Interviewer: What surface does this minibinder cover?

Designer: A mostly helical face of the CRISPR-associated endoribonuclease Cas2 from Chloroflexota, where acidic residues and arginines surround a hydrophobic patch. All structures and binding outcomes here are computed predictions, not measurements.

Interviewer: The target sequence is: MGRCLVVYDISHDRTRTRVADLCLDYGLDRIQYSAFLGTLARTHQEELMLAIRRLLRRHGGNVQLYPLCAKDWAERQVIDLPPRGEAQSITARSKGNASDEDVDHHL

The starting binder, our first template, is: LPVGYPDVLRRVSKRVKNPKLIAEIMRNAAELLEEKSKKFKEWMRKDVEEGDKMTDEEAERFEEEYEEAAKEINKKIDKTIEETIEEWRRRQ

Here is the predicted structure of the unmutated complex.
Amino acid sequence: MGRCLVVYDISHDRTRTRVADLCLDYGLDRIQYSAFLGTLARTHQEELMLAIRRLLRRHGGNVQLYPLCAKDWAERQVIDLPPRGEAQSITARSKGNASDEDVDHHL
Amino acid sequence: LPVGYPDVLRRVSKRVKNPKLIAEIMRNAAELLEEKSKKFKEWMRKDVEEGDKMTDEEAERFEEEYEEAAKEINKKIDKTIEETIEEWRRRQ
């Protein structure tokens, strides 16, 4: 059991949405438009990939699952820069507001 | 765990910090999550047993039927989440 990364390249819009929805149902977090990351037991990883294979039967696509060990995950590097000229102001003033909408104060 | 349970738990956990309320929400959604799992397992079983015999159009309809059922159940789960939170607030 461990972290896994699922990445895909699927041209057919509805099939792509179905794959994304399935990844969410299995508890993976969307980390890019076509990339999901989370923790799944091996049997659930196998089940997910079988279900994805069925979703791809008509229109095809490429889906890859990579198990990740804790060391490699801990050493990952992330670059997340806002678009120039726009996000610098927005980040300073407004990114915190989504947190308030997502959290009920007394829950 | 039923299909969808981890997604619901994560979405709820972003909004709710109280573990007893989280547990109550998941209990109240449990039958719906089991219903969703039953539909998913039925979809997977039928696709394995009959998928090779279907035309592309038949397979698309079959997938749309599951997708529609899952969307309806997800709406009921979302309503259950909101109602459970609202009831909890009235008890505080």
């Amino acid at each position: 059991m461990g972290r896994c990364l699922v990445v895909y390249d699927i041209s057919h819009d509805r099939t792509r949405t179905r794959v994304a929805d399935l990844c969410l149902d299995y508890g993976l977090d969307r980390i890019q438009y076509s990339a999901f990351l989370g923790t799944l037991a091996r049997t659930h990883q196998e089940e997910l990939m079988l279900a994805i294979r069925r979703l791809l039967r008509r229109h095809g696509g490429n889906v890859q699952l990579y198990p990740l060990c804790a060391k490699d995950w801990a050493e990952r590097q992330v670059i997340d820069l806002p678009p120039r000229g726009e996000a610098q102001s927005i980040t300073a003033r407004s990114k915190g507001n989504a947190s308030d909408e997502d959290v009920d104060h007394h829950l | 765990l039923p299909v969808g349970y981890p997604d619901v738990l994560r979405r709820v956990s972003k909004r709710v910090k109280n573990p007893k309320l989280i547990a109550e929400i998941m209990r109240n959604a449990a039958e719906l999550l089991e219903e969703k799992s039953k539909k998913f397992k039925e979809w997977m079983r039928k696709d394995v047993e009959e998928g090779d015999k279907m035309t592309d159009e038949e397979a698309e309809r079959f997938e749309e039927e599951y997708e529609e059922a899952a969307k309806e159940i997800n709406k009921k789960i979302d309503k259950t989440i909101e109602e459970t939170i609202e009831e909890w607030r009235r008890r505080q």

Each round mutates the template, the best design so far. What does Gly4His do?

Designer: Predicted affinity falls sharply. Gly4, in the binder's opening loop, forms a backbone hydrogen bond with target Asp25. With histidine, the binder has no reliable placement, perhaps because this loop needs glycine's small size or flexibility.

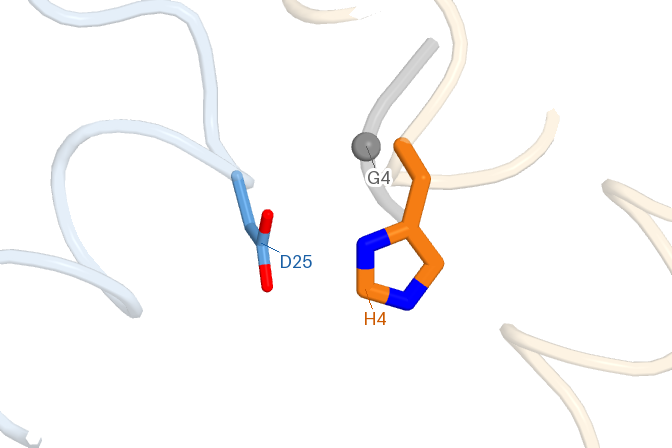
Gly4His beside target Asp25, with the old side chain gray, the new one orange and target residues blue. Here and below, any dashes link polar atoms that lie close in one sampled model; the discussion ignores those that don't recur across predictions.

Interviewer: And Pro6Arg?

Designer: Predicted affinity drops steeply again. Pro6, in the binder's first helix, rests against target Tyr26. The variant cannot be placed with confidence; a long, charged chain may be a poor substitute for that compact ring.

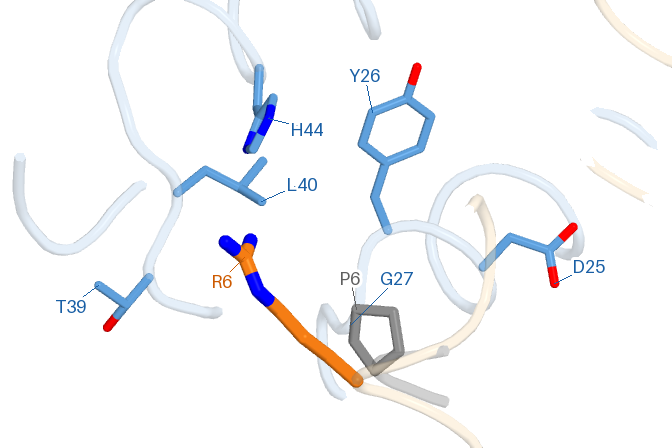
Pro6Arg laid onto the template's pose, near target Asp25, Tyr26 and Gly27.

Interviewer: What about Arg10Lys/Met44Leu?

Designer: Predicted affinity rises, and both mutations enter the template. Lys10, in the first helix, keeps arginine's hydrogen bond to the target's Gly27 backbone and its salt bridge to Asp29. In the second helix, Met44 touches target Ala51 and Arg54, whereas Leu44 meets Glu47, Leu50 and Ala51. Binder Lys41 and Asp56 also gain salt bridges to target Glu47 and Arg57, respectively. Branched leucine may fit better, but this round cannot separate the mutations.

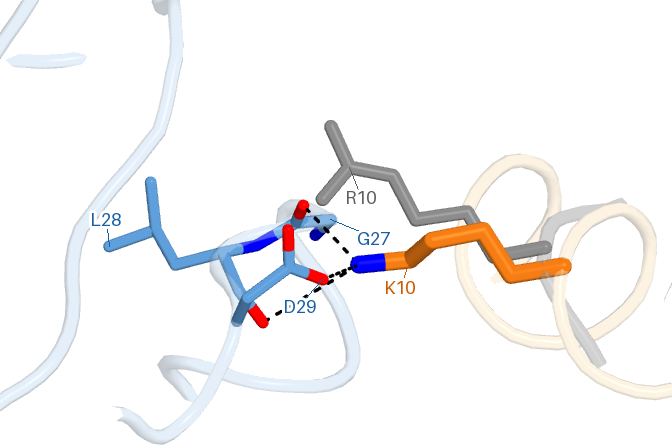
Arg10Lys with target Gly27, Leu28 and Asp29.

Interviewer: How does Leu44Arg/Glu50Ala fare?

Designer: There is a large fall in predicted affinity, and the binding arrangement becomes uncertain. Binder Glu50, also in the second helix, has no stable target contact to lose. I suspect the charge introduced beside target Leu50 and Ala51, though either mutation could contribute.

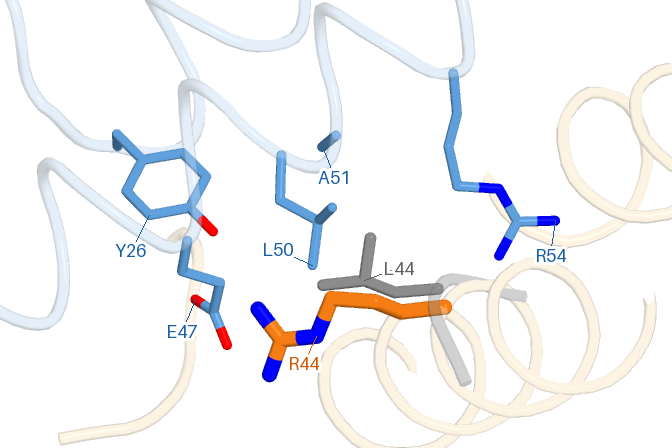
Leu44Arg laid onto the template's pose, near target Glu47, Leu50, Ala51 and Arg54.

Interviewer: What happens with Lys17Ile/Trp43Asp?

Designer: Predicted affinity plunges, leaving no dependable model of the complex. In the template, loop residue Lys17 only grazes target Leu107, while second-helix Trp43 lies against target Ala51, Arg54 and Leu55. Trading that broad ring for a small acid is the likelier cause, although it isn't isolated.

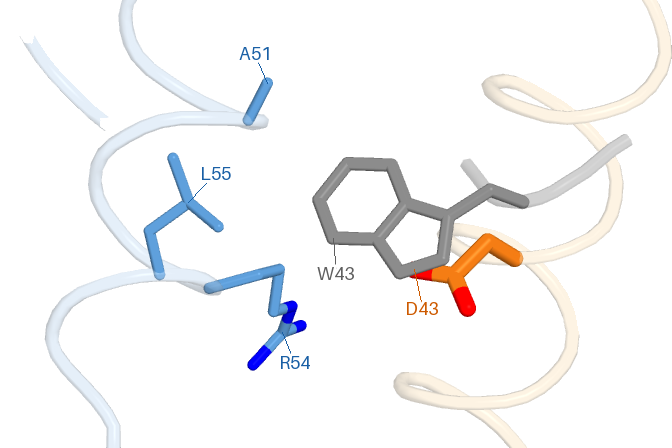
Trp43Asp with target Ala51, Arg54 and Leu55.

Interviewer: And Gly4Ile?

Designer: Predicted affinity falls a long way, and the binder's position is again unresolved. Like histidine, isoleucine may disturb the loop shape that lets the backbone bond to target Asp25.

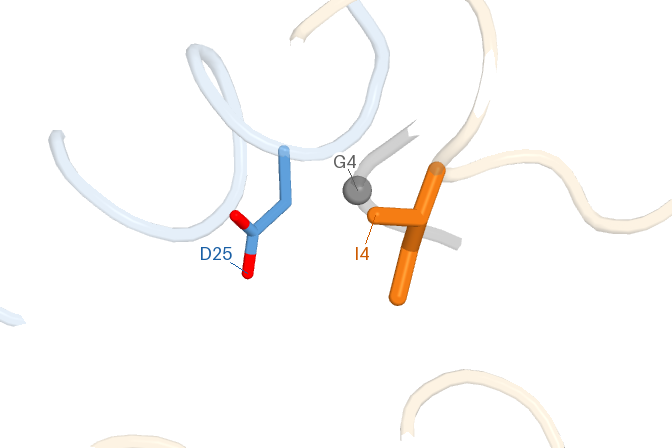
Gly4Ile beside target Asp25.

Interviewer: What does Asp7Arg do?

Designer: Predicted affinity rises greatly, making this the template. Asp7, in the first helix, touches target Leu24 but sits near the like charge of Asp25. Arg7 lies against both and forms salt bridges with target Asp21, Asp25 and Glu101. Relief of charge repulsion is a plausible explanation. Other contacts shift too: binder Val48 meets target Leu50 and binder Asp52 pairs with target Arg54, while binder Pro6 leaves target Tyr26.

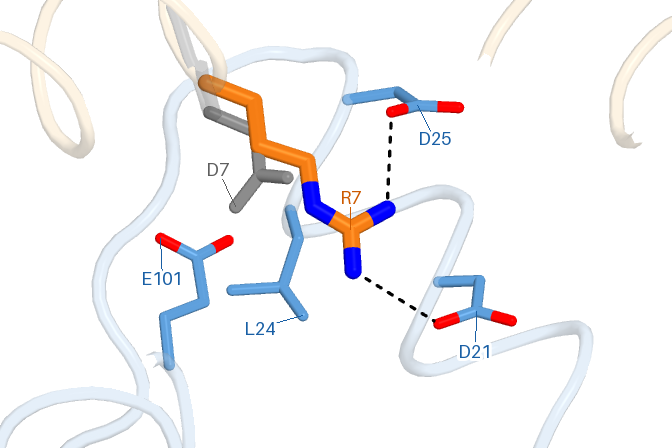
Asp7Arg with target Asp21, Leu24, Asp25 and Glu101.

Interviewer: How does Gly4His fare on this template?

Designer: Predicted affinity falls, though less severely than before. His4 touches target Asp25 but lacks glycine's backbone hydrogen bond, and binder Pro6 and Arg7 lose contact with target Gly27 and Glu101, respectively. Side-chain contact apparently cannot replace the close backbone approach, so Gly4 stays.

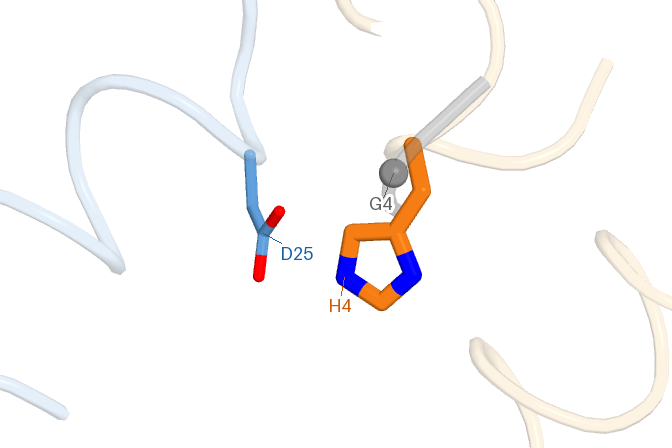
Gly4His next to target Asp25.

Interviewer: What about Glu63Tyr?

Designer: It raises predicted affinity and joins the template. In the binder's third helix, Glu63 contacts target Arg18 and Leu55, forming a salt bridge with the arginine. Tyrosine gives up the bridge but keeps both neighbours, and its ring may better suit leucine and arginine's flat end. Binder Glu67 gains salt bridges to target Arg14 and Arg18, while binder Arg7 loses its bridge to target Glu101.

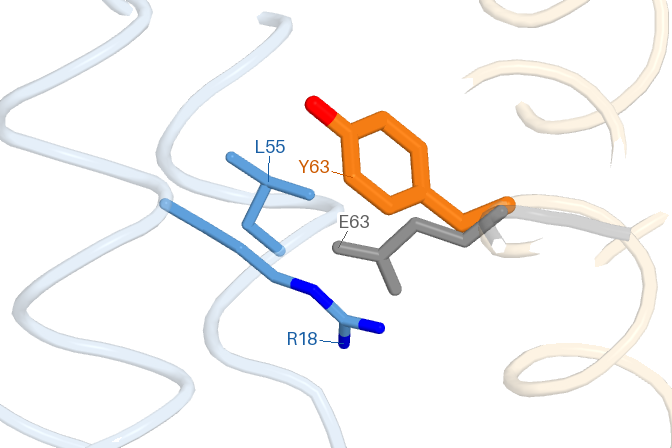
Glu63Tyr with target Arg18 and Leu55.

Interviewer: And Lys14His/Leu44Lys?

Designer: Predicted affinity falls, so neither is kept. In the first helix, His14 loses lysine's faint contact with target Glu101 and Asp102. Binder Lys44 abandons target Leu50 and Ala51, merely brushing Tyr26 and Glu47, and binder Phe40 and Val48 also lose contacts with that patch. As with arginine, charge at position 44 looks unsuitable, but both rounds include a second mutation.

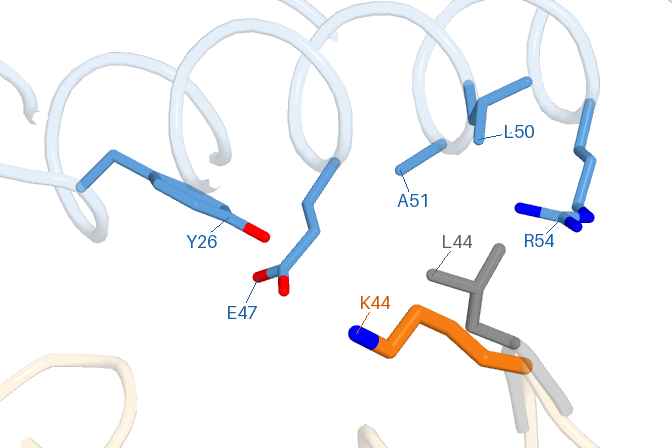
Leu44Lys with target Tyr26, Glu47, Leu50, Ala51 and Arg54.

Interviewer: What comes of Lys17Arg/Glu67Met?

Designer: Predicted affinity holds about level, and the template stands. Neither residue at binder position 17 engages the target steadily. Met67 loses glutamate's salt bridges to target Arg14 and Arg18 and finds no lasting replacement. Those bridges may add little, perhaps because water competes for the charges.

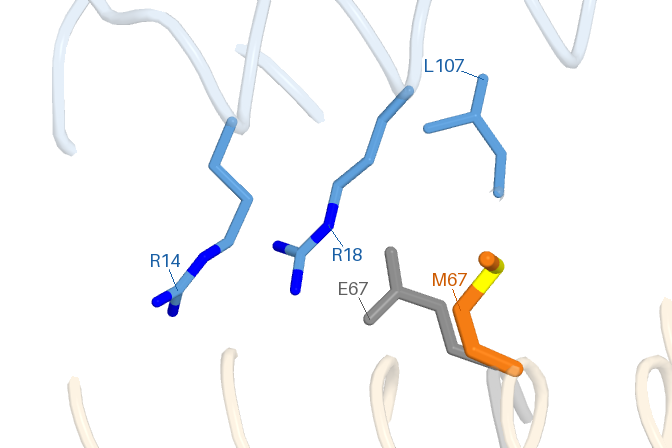
Glu67Met with target Arg14, Arg18 and Leu107.

Interviewer: And Lys10Met?

Designer: Predicted affinity hardly moves, so lysine stays. Methionine leans on target Gly27, without lysine's hydrogen bond there or its salt bridge to Asp29. Those polar links seem dispensable.

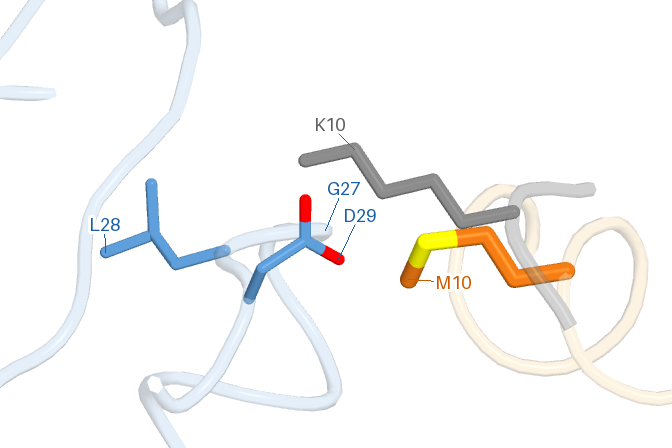
Lys10Met with target Gly27, Leu28 and Asp29.

Interviewer: How about Arg7Tyr?

Designer: Predicted affinity is essentially unchanged, and Arg7 remains. Tyrosine loses the salt bridges to target Asp21 and Asp25, keeps contact with Leu24 and reaches His106. This suggests that Asp7Arg owes more to removing an acid than to adding a positive charge, though tyrosine's new contact could be compensating.

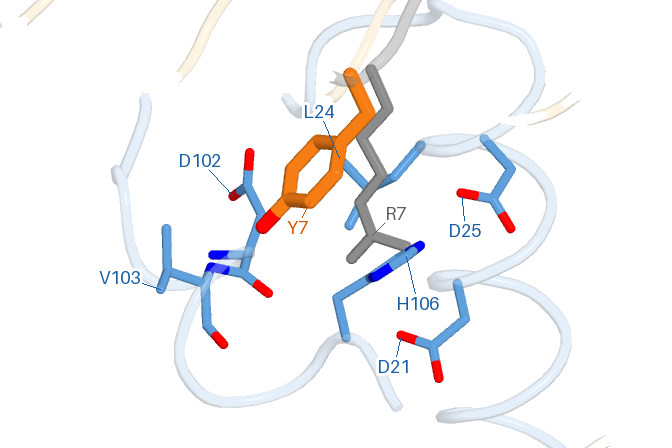
Arg7Tyr with target Asp21, Leu24, Asp25 and His106.

Interviewer: What does Lys17Ser do?

Designer: It leaves predicted affinity about where it is and isn't adopted. Neither side chain makes a persistent target contact from this binder loop, which probably explains the indifference.

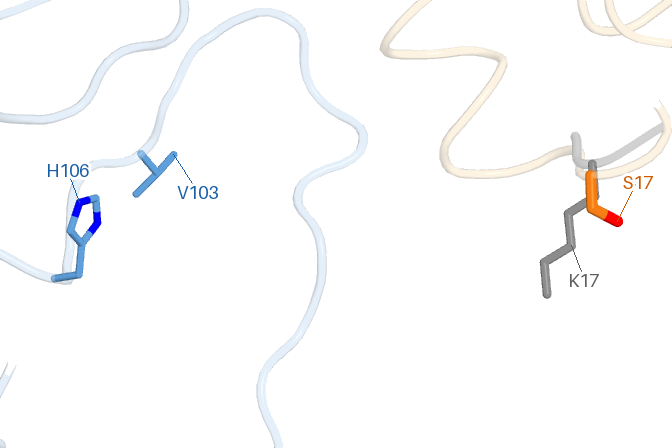
Lys17Ser with target Val103 and His106.

Interviewer: And Lys10Arg?

Designer: There is no appreciable change in predicted affinity, so the template keeps Lys10. Arginine retains the bonds to target Gly27 and Asp29 and also rests against the latter. Since this reversal is neutral, Met44Leu probably accounts for the earlier paired gain, although the template has changed since.

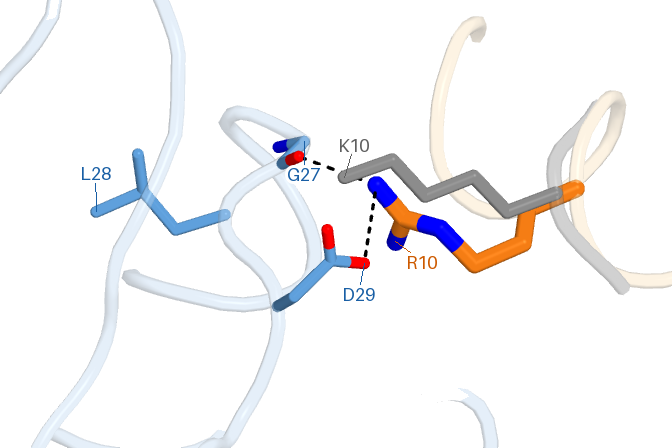
Lys10Arg with target Gly27, Leu28 and Asp29.

Interviewer: What about Asp52Asn?

Designer: Predicted affinity stays much the same, and Asp52 is retained. Its salt bridge from the binder's second helix to target Arg54 becomes a hydrogen bond, so a neutral polar partner appears sufficient.

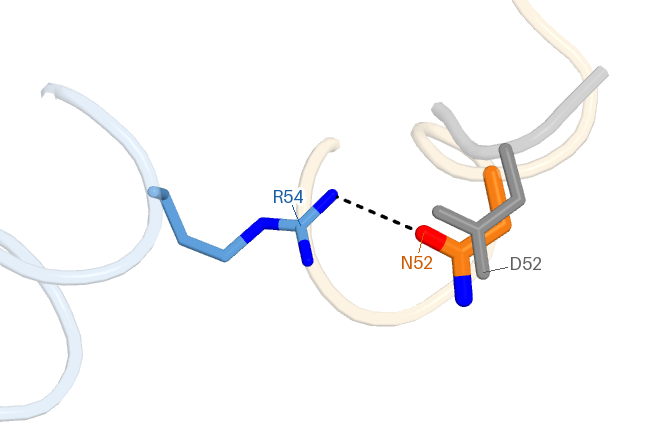
Asp52Asn beside target Arg54.

Interviewer: Which design ranks best overall?

Designer: The one carrying Asp7Arg/Arg10Lys/Met44Leu/Glu63Tyr, with a confidently modelled interface and predicted affinity far above the start. Its sequence is: LPVGYPRVLKRVSKRVKNPKLIAEIMRNAAELLEEKSKKFKEWLRKDVEEGDKMTDEEAERFYEEYEEAAKEINKKIDKTIEETIEEWRRRQ

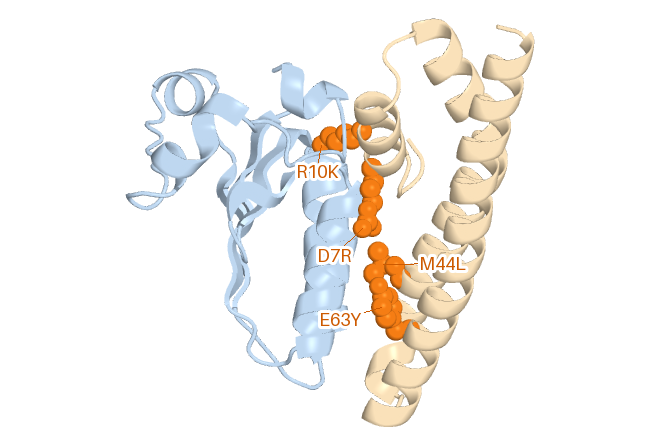
The whole final complex, with the target pale blue, the binder pale orange and side chains that differ from the start as orange spheres.

Interviewer: So what does this target want from a binder?

Designer: Around target Asp25, the predictions favor glycine at binder position 4, preserving the backbone hydrogen bond, proline over arginine at 6, and arginine or tyrosine over aspartate at 7.

Across target Leu50, Ala51 and Leu55, they favor hydrophobic and aromatic side chains: binder Trp43, Leu44 and Tyr63, alongside Phe40 and Val48, which no round varies. The evidence for 43 and 44 comes from paired mutations.

Binder positions 10, 17, 52 and 67 tolerate the substitutions tried, even where a salt bridge disappears. The things to avoid are bulk at position 4, an acid facing target Asp25, and probably charge at 43 or 44, where the binder covers the hydrophobic patch.